# Nanobody substitutions against a tetratricopeptide repeat protein

An arginine on a helix marks this site on a tetratricopeptide repeat protein from Xanthomonadales, and the starting nanobody gathers its CDR3 loop around it. All structures and binding effects here are computed rather than measured, so they may be mistaken.

Target sequence: MTDIPQGGAAVLAFLRERLAQGDACLRVGNARGAIVWYDSALAAHPRGGEAPELRETCHALWHNKAVAHQQLREFVEAKEAELHAQRLSAR

Starting nanobody: QVQLQESGGGLVQAGGSLRLSCAASGRGVSLLIVGWFRQAPGTEREFVAAIIWSSSGPYYADSVKGRFTISIDKAKNTVYLQMNSLKPEDTAVYYCAAVRVGSRYLDWEYWGQGTQVTVSS

This is the structural model for those sequences.
């Protein structure tokens, strides 16, 4: 991945775009496609960053990945994703 | 906090065209995913098309691909559904719906009142 952004504002834009694409997939019944989008963000920035907006966006990515796995009845993967989201909500 | 208002429904002969409009207002419109749903009497509401406000990449149900086009006019805060090659089975009340990116709500958050589309044979 040679196009991974640097700097906080660029990272936030990167995360938000992939969250939006994944959320659209999720809301139209394409849970597998949603996971692909969420993973593209989380592979690069699994914790988001220190700034509250980065952490909040990353939390949404993990949580909605868990929802997508639940829709696919992939309950182990859903639990794992939700645990990641829980670690980010501590504040 | 987001309000949606549909317009453009009506009666049209099979093979004809209509354009539906969904005017969005309120806070955070730029963060929306906007969709169109339809419901004929005695059926469940079904997905038609969706679009992400901040970017492109429209999504369509298989039954409308190639016939319907969803688009956004950001200056007017309006989402359009261009419906071409209409069939009697497209007859339904069409609803505009929206959800905010990152929302944990499982369903679509905001709904318009609906606009009737009737396609006569």
């Amino acid at each position: 991945m040679t196009d991974i952004p640097q700097g906080g504002a660029a990272v936030l834009a990167f995360l938000r775009e992939r969250l939006a694409q994944g959320d659209a997939c999720l809301r139209v019944g394409n849970a597998r496609g949603a996971i692909v989008w969420y993973d593209s963000a989380l592979a690069a920035h699994p914790r988001g960053g220190e700034a509250p907006e980065l952490r909040e966006t990353c939390h949404a990515l993990w949580h909605n990945k868990a929802v997508a796995h639940q829709q696919l009845r992939e309950f182990v993967e859903a639990k794992e994703a939700e645990l990641h989201a829980q670690r980010l909500s501590a504040r | 906090q987001v309000q949606l208002q549909e317009s453009g429904g009506g009666l049209v002969q099979a093979g004809g065209s209509l354009r539906l409009s969904c005017a969005a207002s309120g806070r955070g419109v730029s963060l929306l995913i906007v969709g169109w749903f339809r419901q004929a009497p005695g059926t469940e509401r079904e997905f038609v098309a969706a679009i992400i406000w901040s970017s492109s990449g429209p999504y369509y149900a298989d039954s409308v691909k190639g016939r319907f086009t969803i688009s956004i006019d950001k200056a007017k805060n309006t989402v359009y559904l261009q419906m071409n090659s209409l069939k009697p089975e497209d007859t339904a009340v069409y609803y505009c719906a929206a959800v905010r990116v990152g929302s944990r709500y499982l369903d679509w958050e905001y709904w318009g009142q609906g606009t009737q589309v009737t396609v006569s044979s």

Numbering runs sequentially along each chain, not by an antibody scheme. Residues belong to the nanobody unless marked as the target's, like that arginine, target R27. Each trial is compared with the current lead, initially the starting design.

## 1. V101T

How does V101T in CDR3 fare?

It ranks far worse. V101 rests against target L19 and A20, whereas the variant has no reliable placement. Threonine is about valine's size, so the likely problem is a hydroxyl in a nonpolar contact.

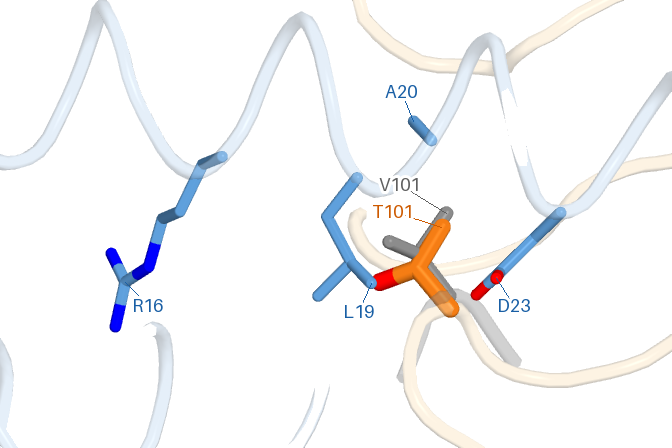
V101T near target R16, L19, A20 and D23, with the old side chain gray, the new one orange and target residues blue. Each close-up shows one of several predicted models, with close polar atoms joined by dashes; the text follows the consensus of the predictions, so the two can differ.

## 2. G102W

What does G102W do in CDR3?

It brings a large predicted loss. The G102 backbone hydrogen-bonds to target D23, and with tryptophan the complex becomes uncertain. Such a close backbone approach probably leaves no room for an indole ring.

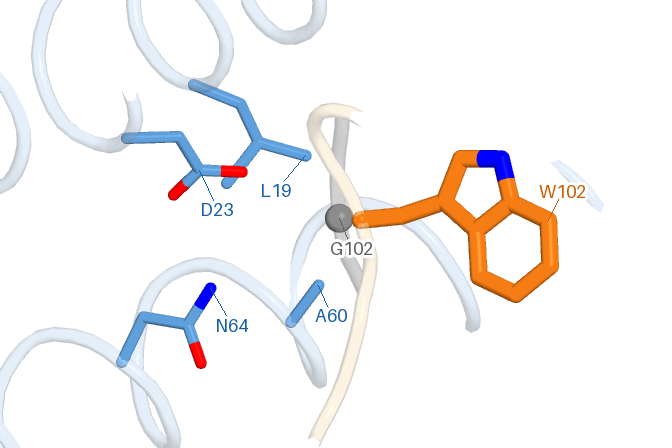
G102W laid onto the current lead's pose, with target L19, D23, A60 and N64.

## 3. W108L

What follows from W108L in CDR3?

The modelled interaction gets much weaker. W108 lies against target R27 and hydrogen-bonds to its backbone. Leucine has neither the flat ring nor its NH donor, which may explain why no dependable binding mode emerges.

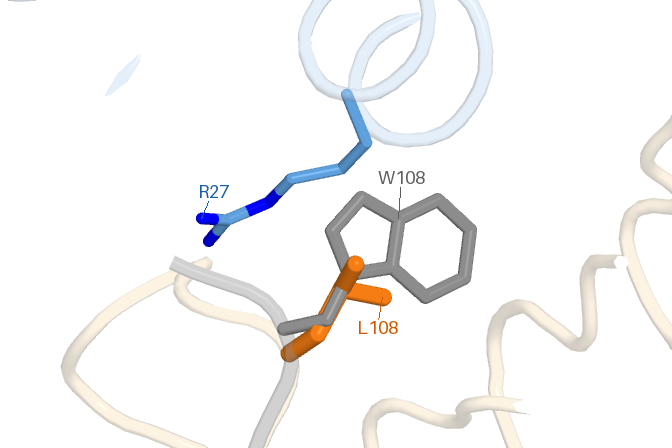
W108L overlaid on the current lead's pose beside target R27.

## 4. W108F

How does W108F compare with the current lead?

It ranks worse, and its placement is uncertain. Phenylalanine cannot make tryptophan's hydrogen bond, but an aromatic face suits the flat, charged group of target R27, perhaps explaining a smaller setback than with leucine.

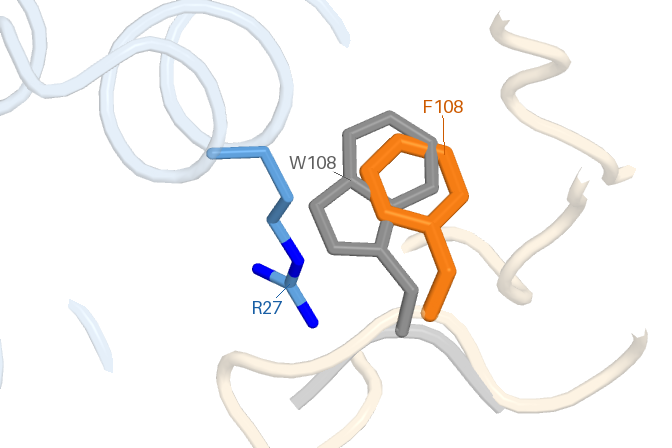
W108F beside target R27.

## 5. Y59N

What is the effect of Y59N in CDR2?

It is predicted to be harmful. Y59 hydrogen-bonds to target Q21 and covers target A24, C25 and V28. The variant has no clear fit, plausibly because asparagine lacks the ring's reach and nonpolar surface.

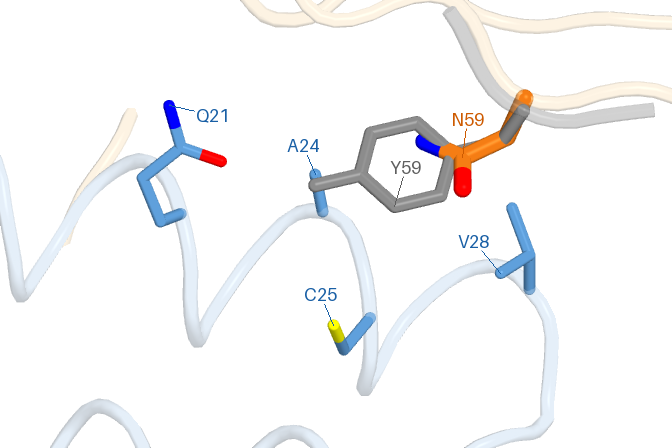
Y59N with target Q21, A24, C25 and V28.

## 6. G102P

Where does G102P in CDR3 rank?

It ranks far worse. Glycine's backbone bond to target D23 gives way to an unresolved interface. Proline removes the backbone NH and restricts the loop's shape, and either change could disrupt that bond.

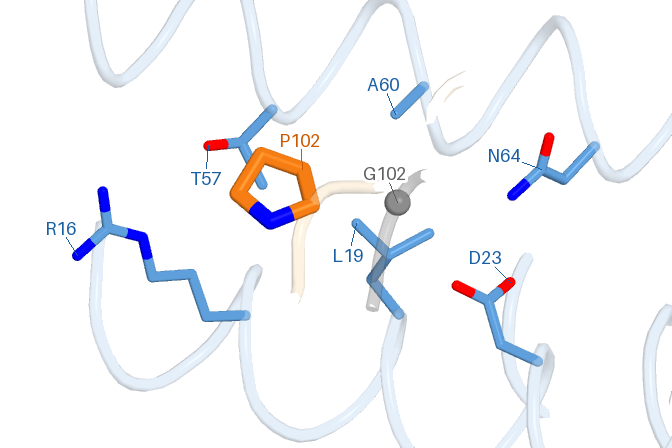
G102P with nearby target residues, including L19, D23 and N64.

## 7. R100Y

Does R100Y in CDR3 change the ranking?

It is predicted to be harmless, ranking about the same, and is not carried forward. Neither side chain keeps a consistent contact with the target, which probably explains the tolerance.

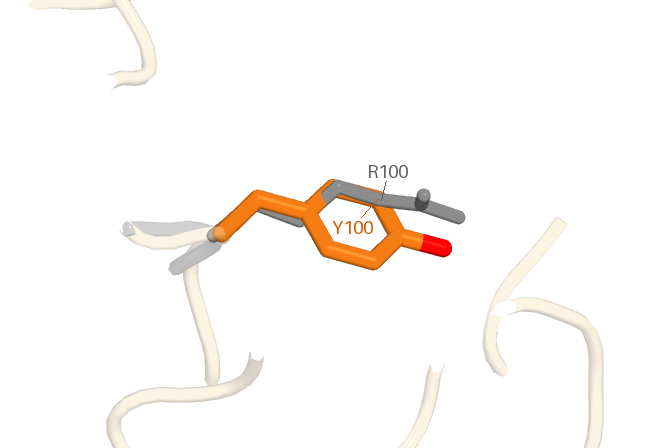
R100Y, with no target residue close enough to draw.

## 8. G102K

What happens with G102K in CDR3?

The variant is expected to be a much weaker binder. Lysine might in principle pair with target D23, glycine's backbone partner, yet no convincing complex appears. Crowding or backbone strain may outweigh the attraction.

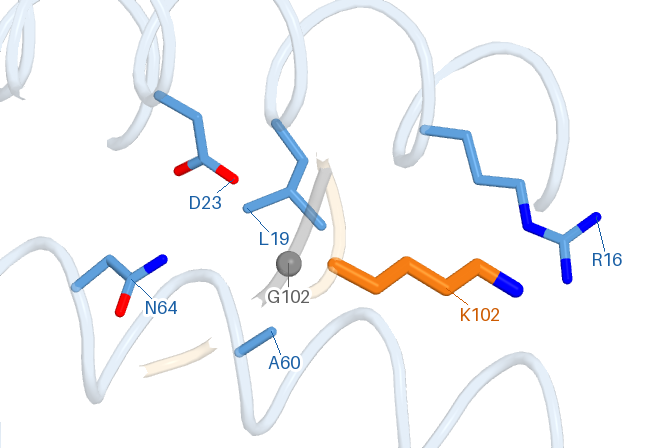
G102K laid onto the current lead's pose, with target R16, L19, D23, A60 and N64.

## 9. I52D

How does the design respond to I52D in CDR2?

A large predicted loss follows. I52 sits against target A20, Q21 and A24, while the variant cannot be placed reliably. Burying a charge against two alanines would probably cost hydration with little in return.

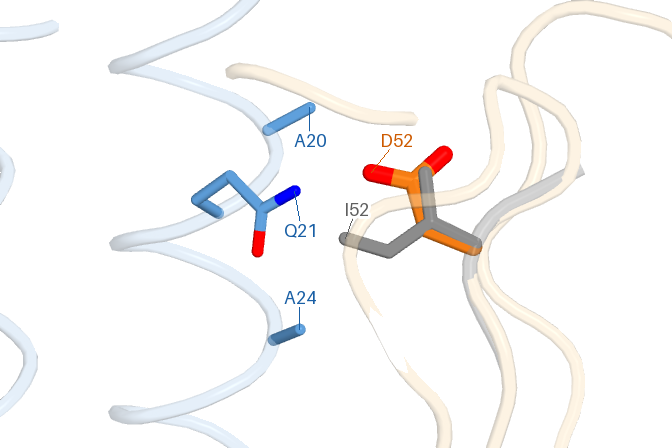
I52D overlaid on the current lead's pose, with target A20, Q21 and A24.

## 10. V99W

What comes of V99W in CDR3?

It is predicted to be very harmful. V99 touches target R27, and tryptophan leaves the arrangement in doubt. Its bulk may disturb the loop's close fit around the arginine.

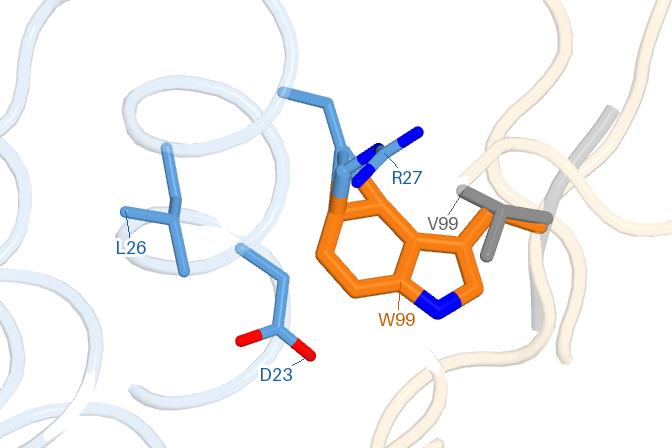
V99W with target D23, L26 and R27.

## 11. S103G

How does S103G in CDR3 affect the interaction?

The modelled interaction gets weaker, with no well-defined complex. S103 hydrogen-bonds to target R27 through its backbone, which glycine retains, so the contact alone does not explain this. Extra loop flexibility is one possibility.

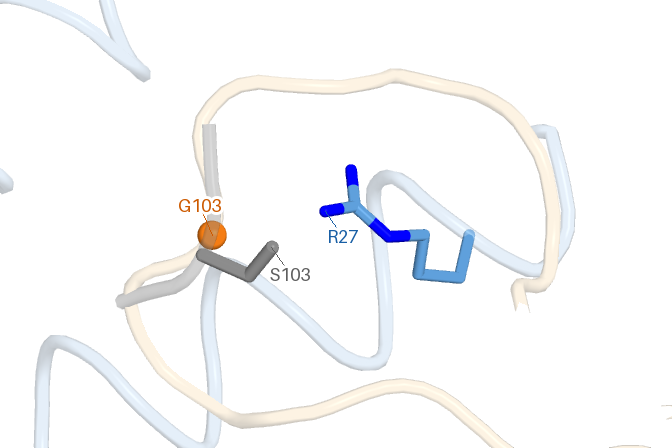
S103G beside target R27.

## 12. G102R

How does G102R in CDR3 turn out?

It ranks far worse. Where glycine bonds to target D23, arginine yields no trustworthy fit. Aromatic, cyclic and positively charged replacements all fare similarly, suggesting a need for glycine's small size or backbone freedom.

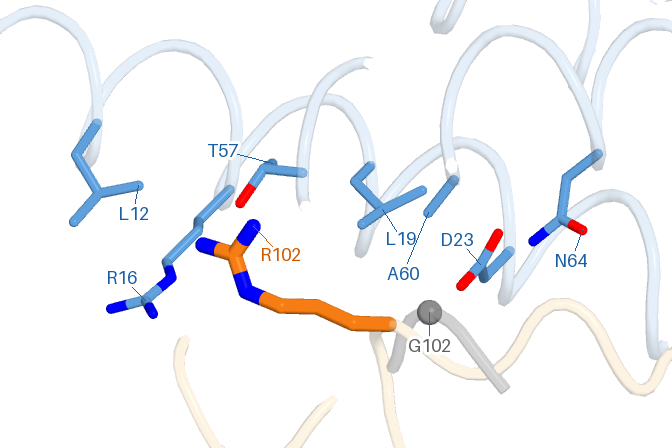
G102R laid onto the current lead's pose, among target residues including R16, L19, D23 and N64.

## 13. R104P

What does R104P do in CDR3?

It gives a predicted gain and becomes the current lead. R104 leans on target H63, while proline only grazes target H63, N64 and V67. Elsewhere, the S103 backbone gains a hydrogen bond to target N64, and L106 meets target L26. Y59 loses contact with target C25, and L106 loses its backbone bond to target R27. Proline may act by holding the loop in a favorable shape.

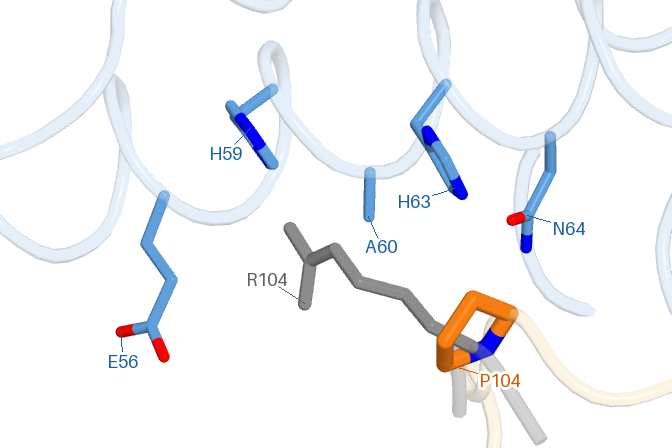
R104P with target E56, H59, A60, H63 and N64.

## 14. L31D

Where does L31D in CDR1 rank?

It ranks better and joins R104P in the current lead. L31 has no lasting target contact, but D31 forms a salt bridge with target R16. This new charge pair is the likely reason.

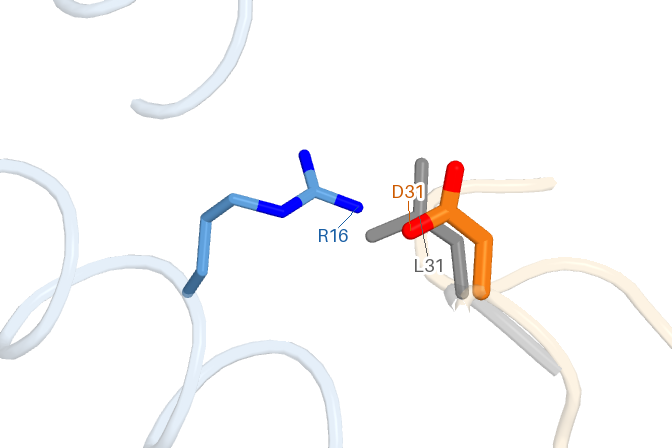
L31D beside target R16.

## 15. I33W

What is the effect of I33W in CDR1?

The modelled interaction gets far weaker, so the current lead remains R104P+L31D. I33 fits against target D23 and A24, whereas the variant finds no dependable position. Tryptophan is probably too large for the space.

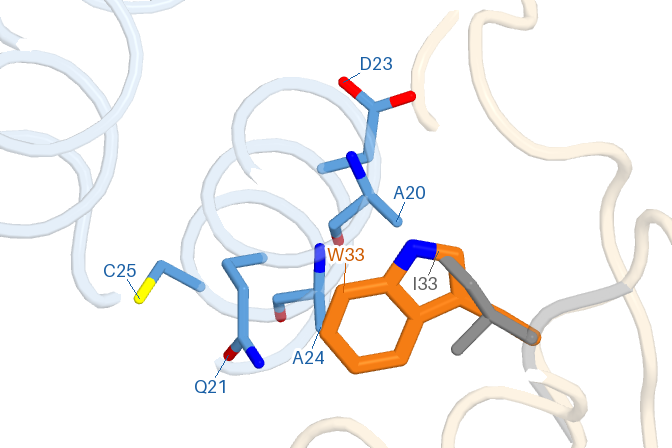
I33W overlaid on the current lead's pose, with target A20, Q21, D23, A24 and C25.

## 16. G57S

How does G57S in CDR2 fare?

The substitution is predicted to be helpful and is kept. G57 makes no persistent contact, while S57 hydrogen-bonds to target Q21. Y59 also gains a bond to that residue's backbone, so serine seems to extend a small polar network.

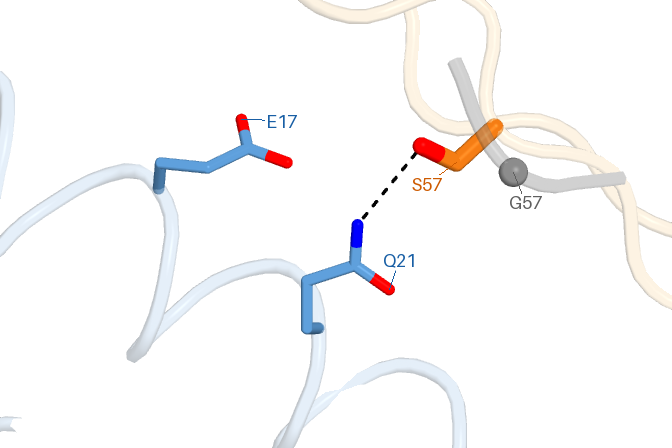
G57S with target E17 and Q21.

## What this target wants from a binder

The best design is L31D+G57S+R104P, which ranks far better than the start.

Final sequence: QVQLQESGGGLVQAGGSLRLSCAASGRGVSDLIVGWFRQAPGTEREFVAAIIWSSSSPYYADSVKGRFTISIDKAKNTVYLQMNSLKPEDTAVYYCAAVRVGSPYLDWEYWGQGTQVTVSS

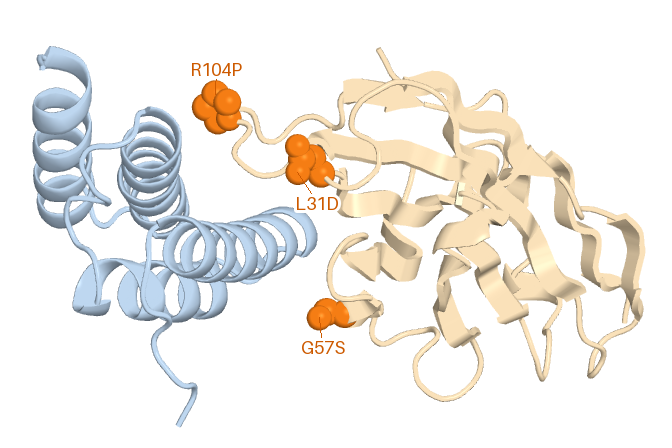
The final complex, with the target pale blue, the nanobody pale orange and side chains that differ from the start as orange spheres.

The predictions favor a CDR3 fitted closely around target R27, with compact V99 and aromatic W108 against it and backbone hydrogen bonds from S103 and Y105. They prefer glycine at 102, bonded to target D23, and proline at 104, apparently for loop shape.

Nonpolar contacts carry much of the remaining modelled interface. I33, I52 and V101 cover the patch around target A20 and A24, aromatic F47 and Y59 meet target V28, and L106 reaches target L26, V67 and Q71. Polar partners complete it: acidic D31 for target R16, S54 and S55 for target E17, and S57 and Y59 for target Q21.

The predictions argue against bulky rings at 33 and 99, polar or charged replacements like those at 52 and 101, smaller side chains at 59 and 108, glycine at 103, and replacing the glycine at 102.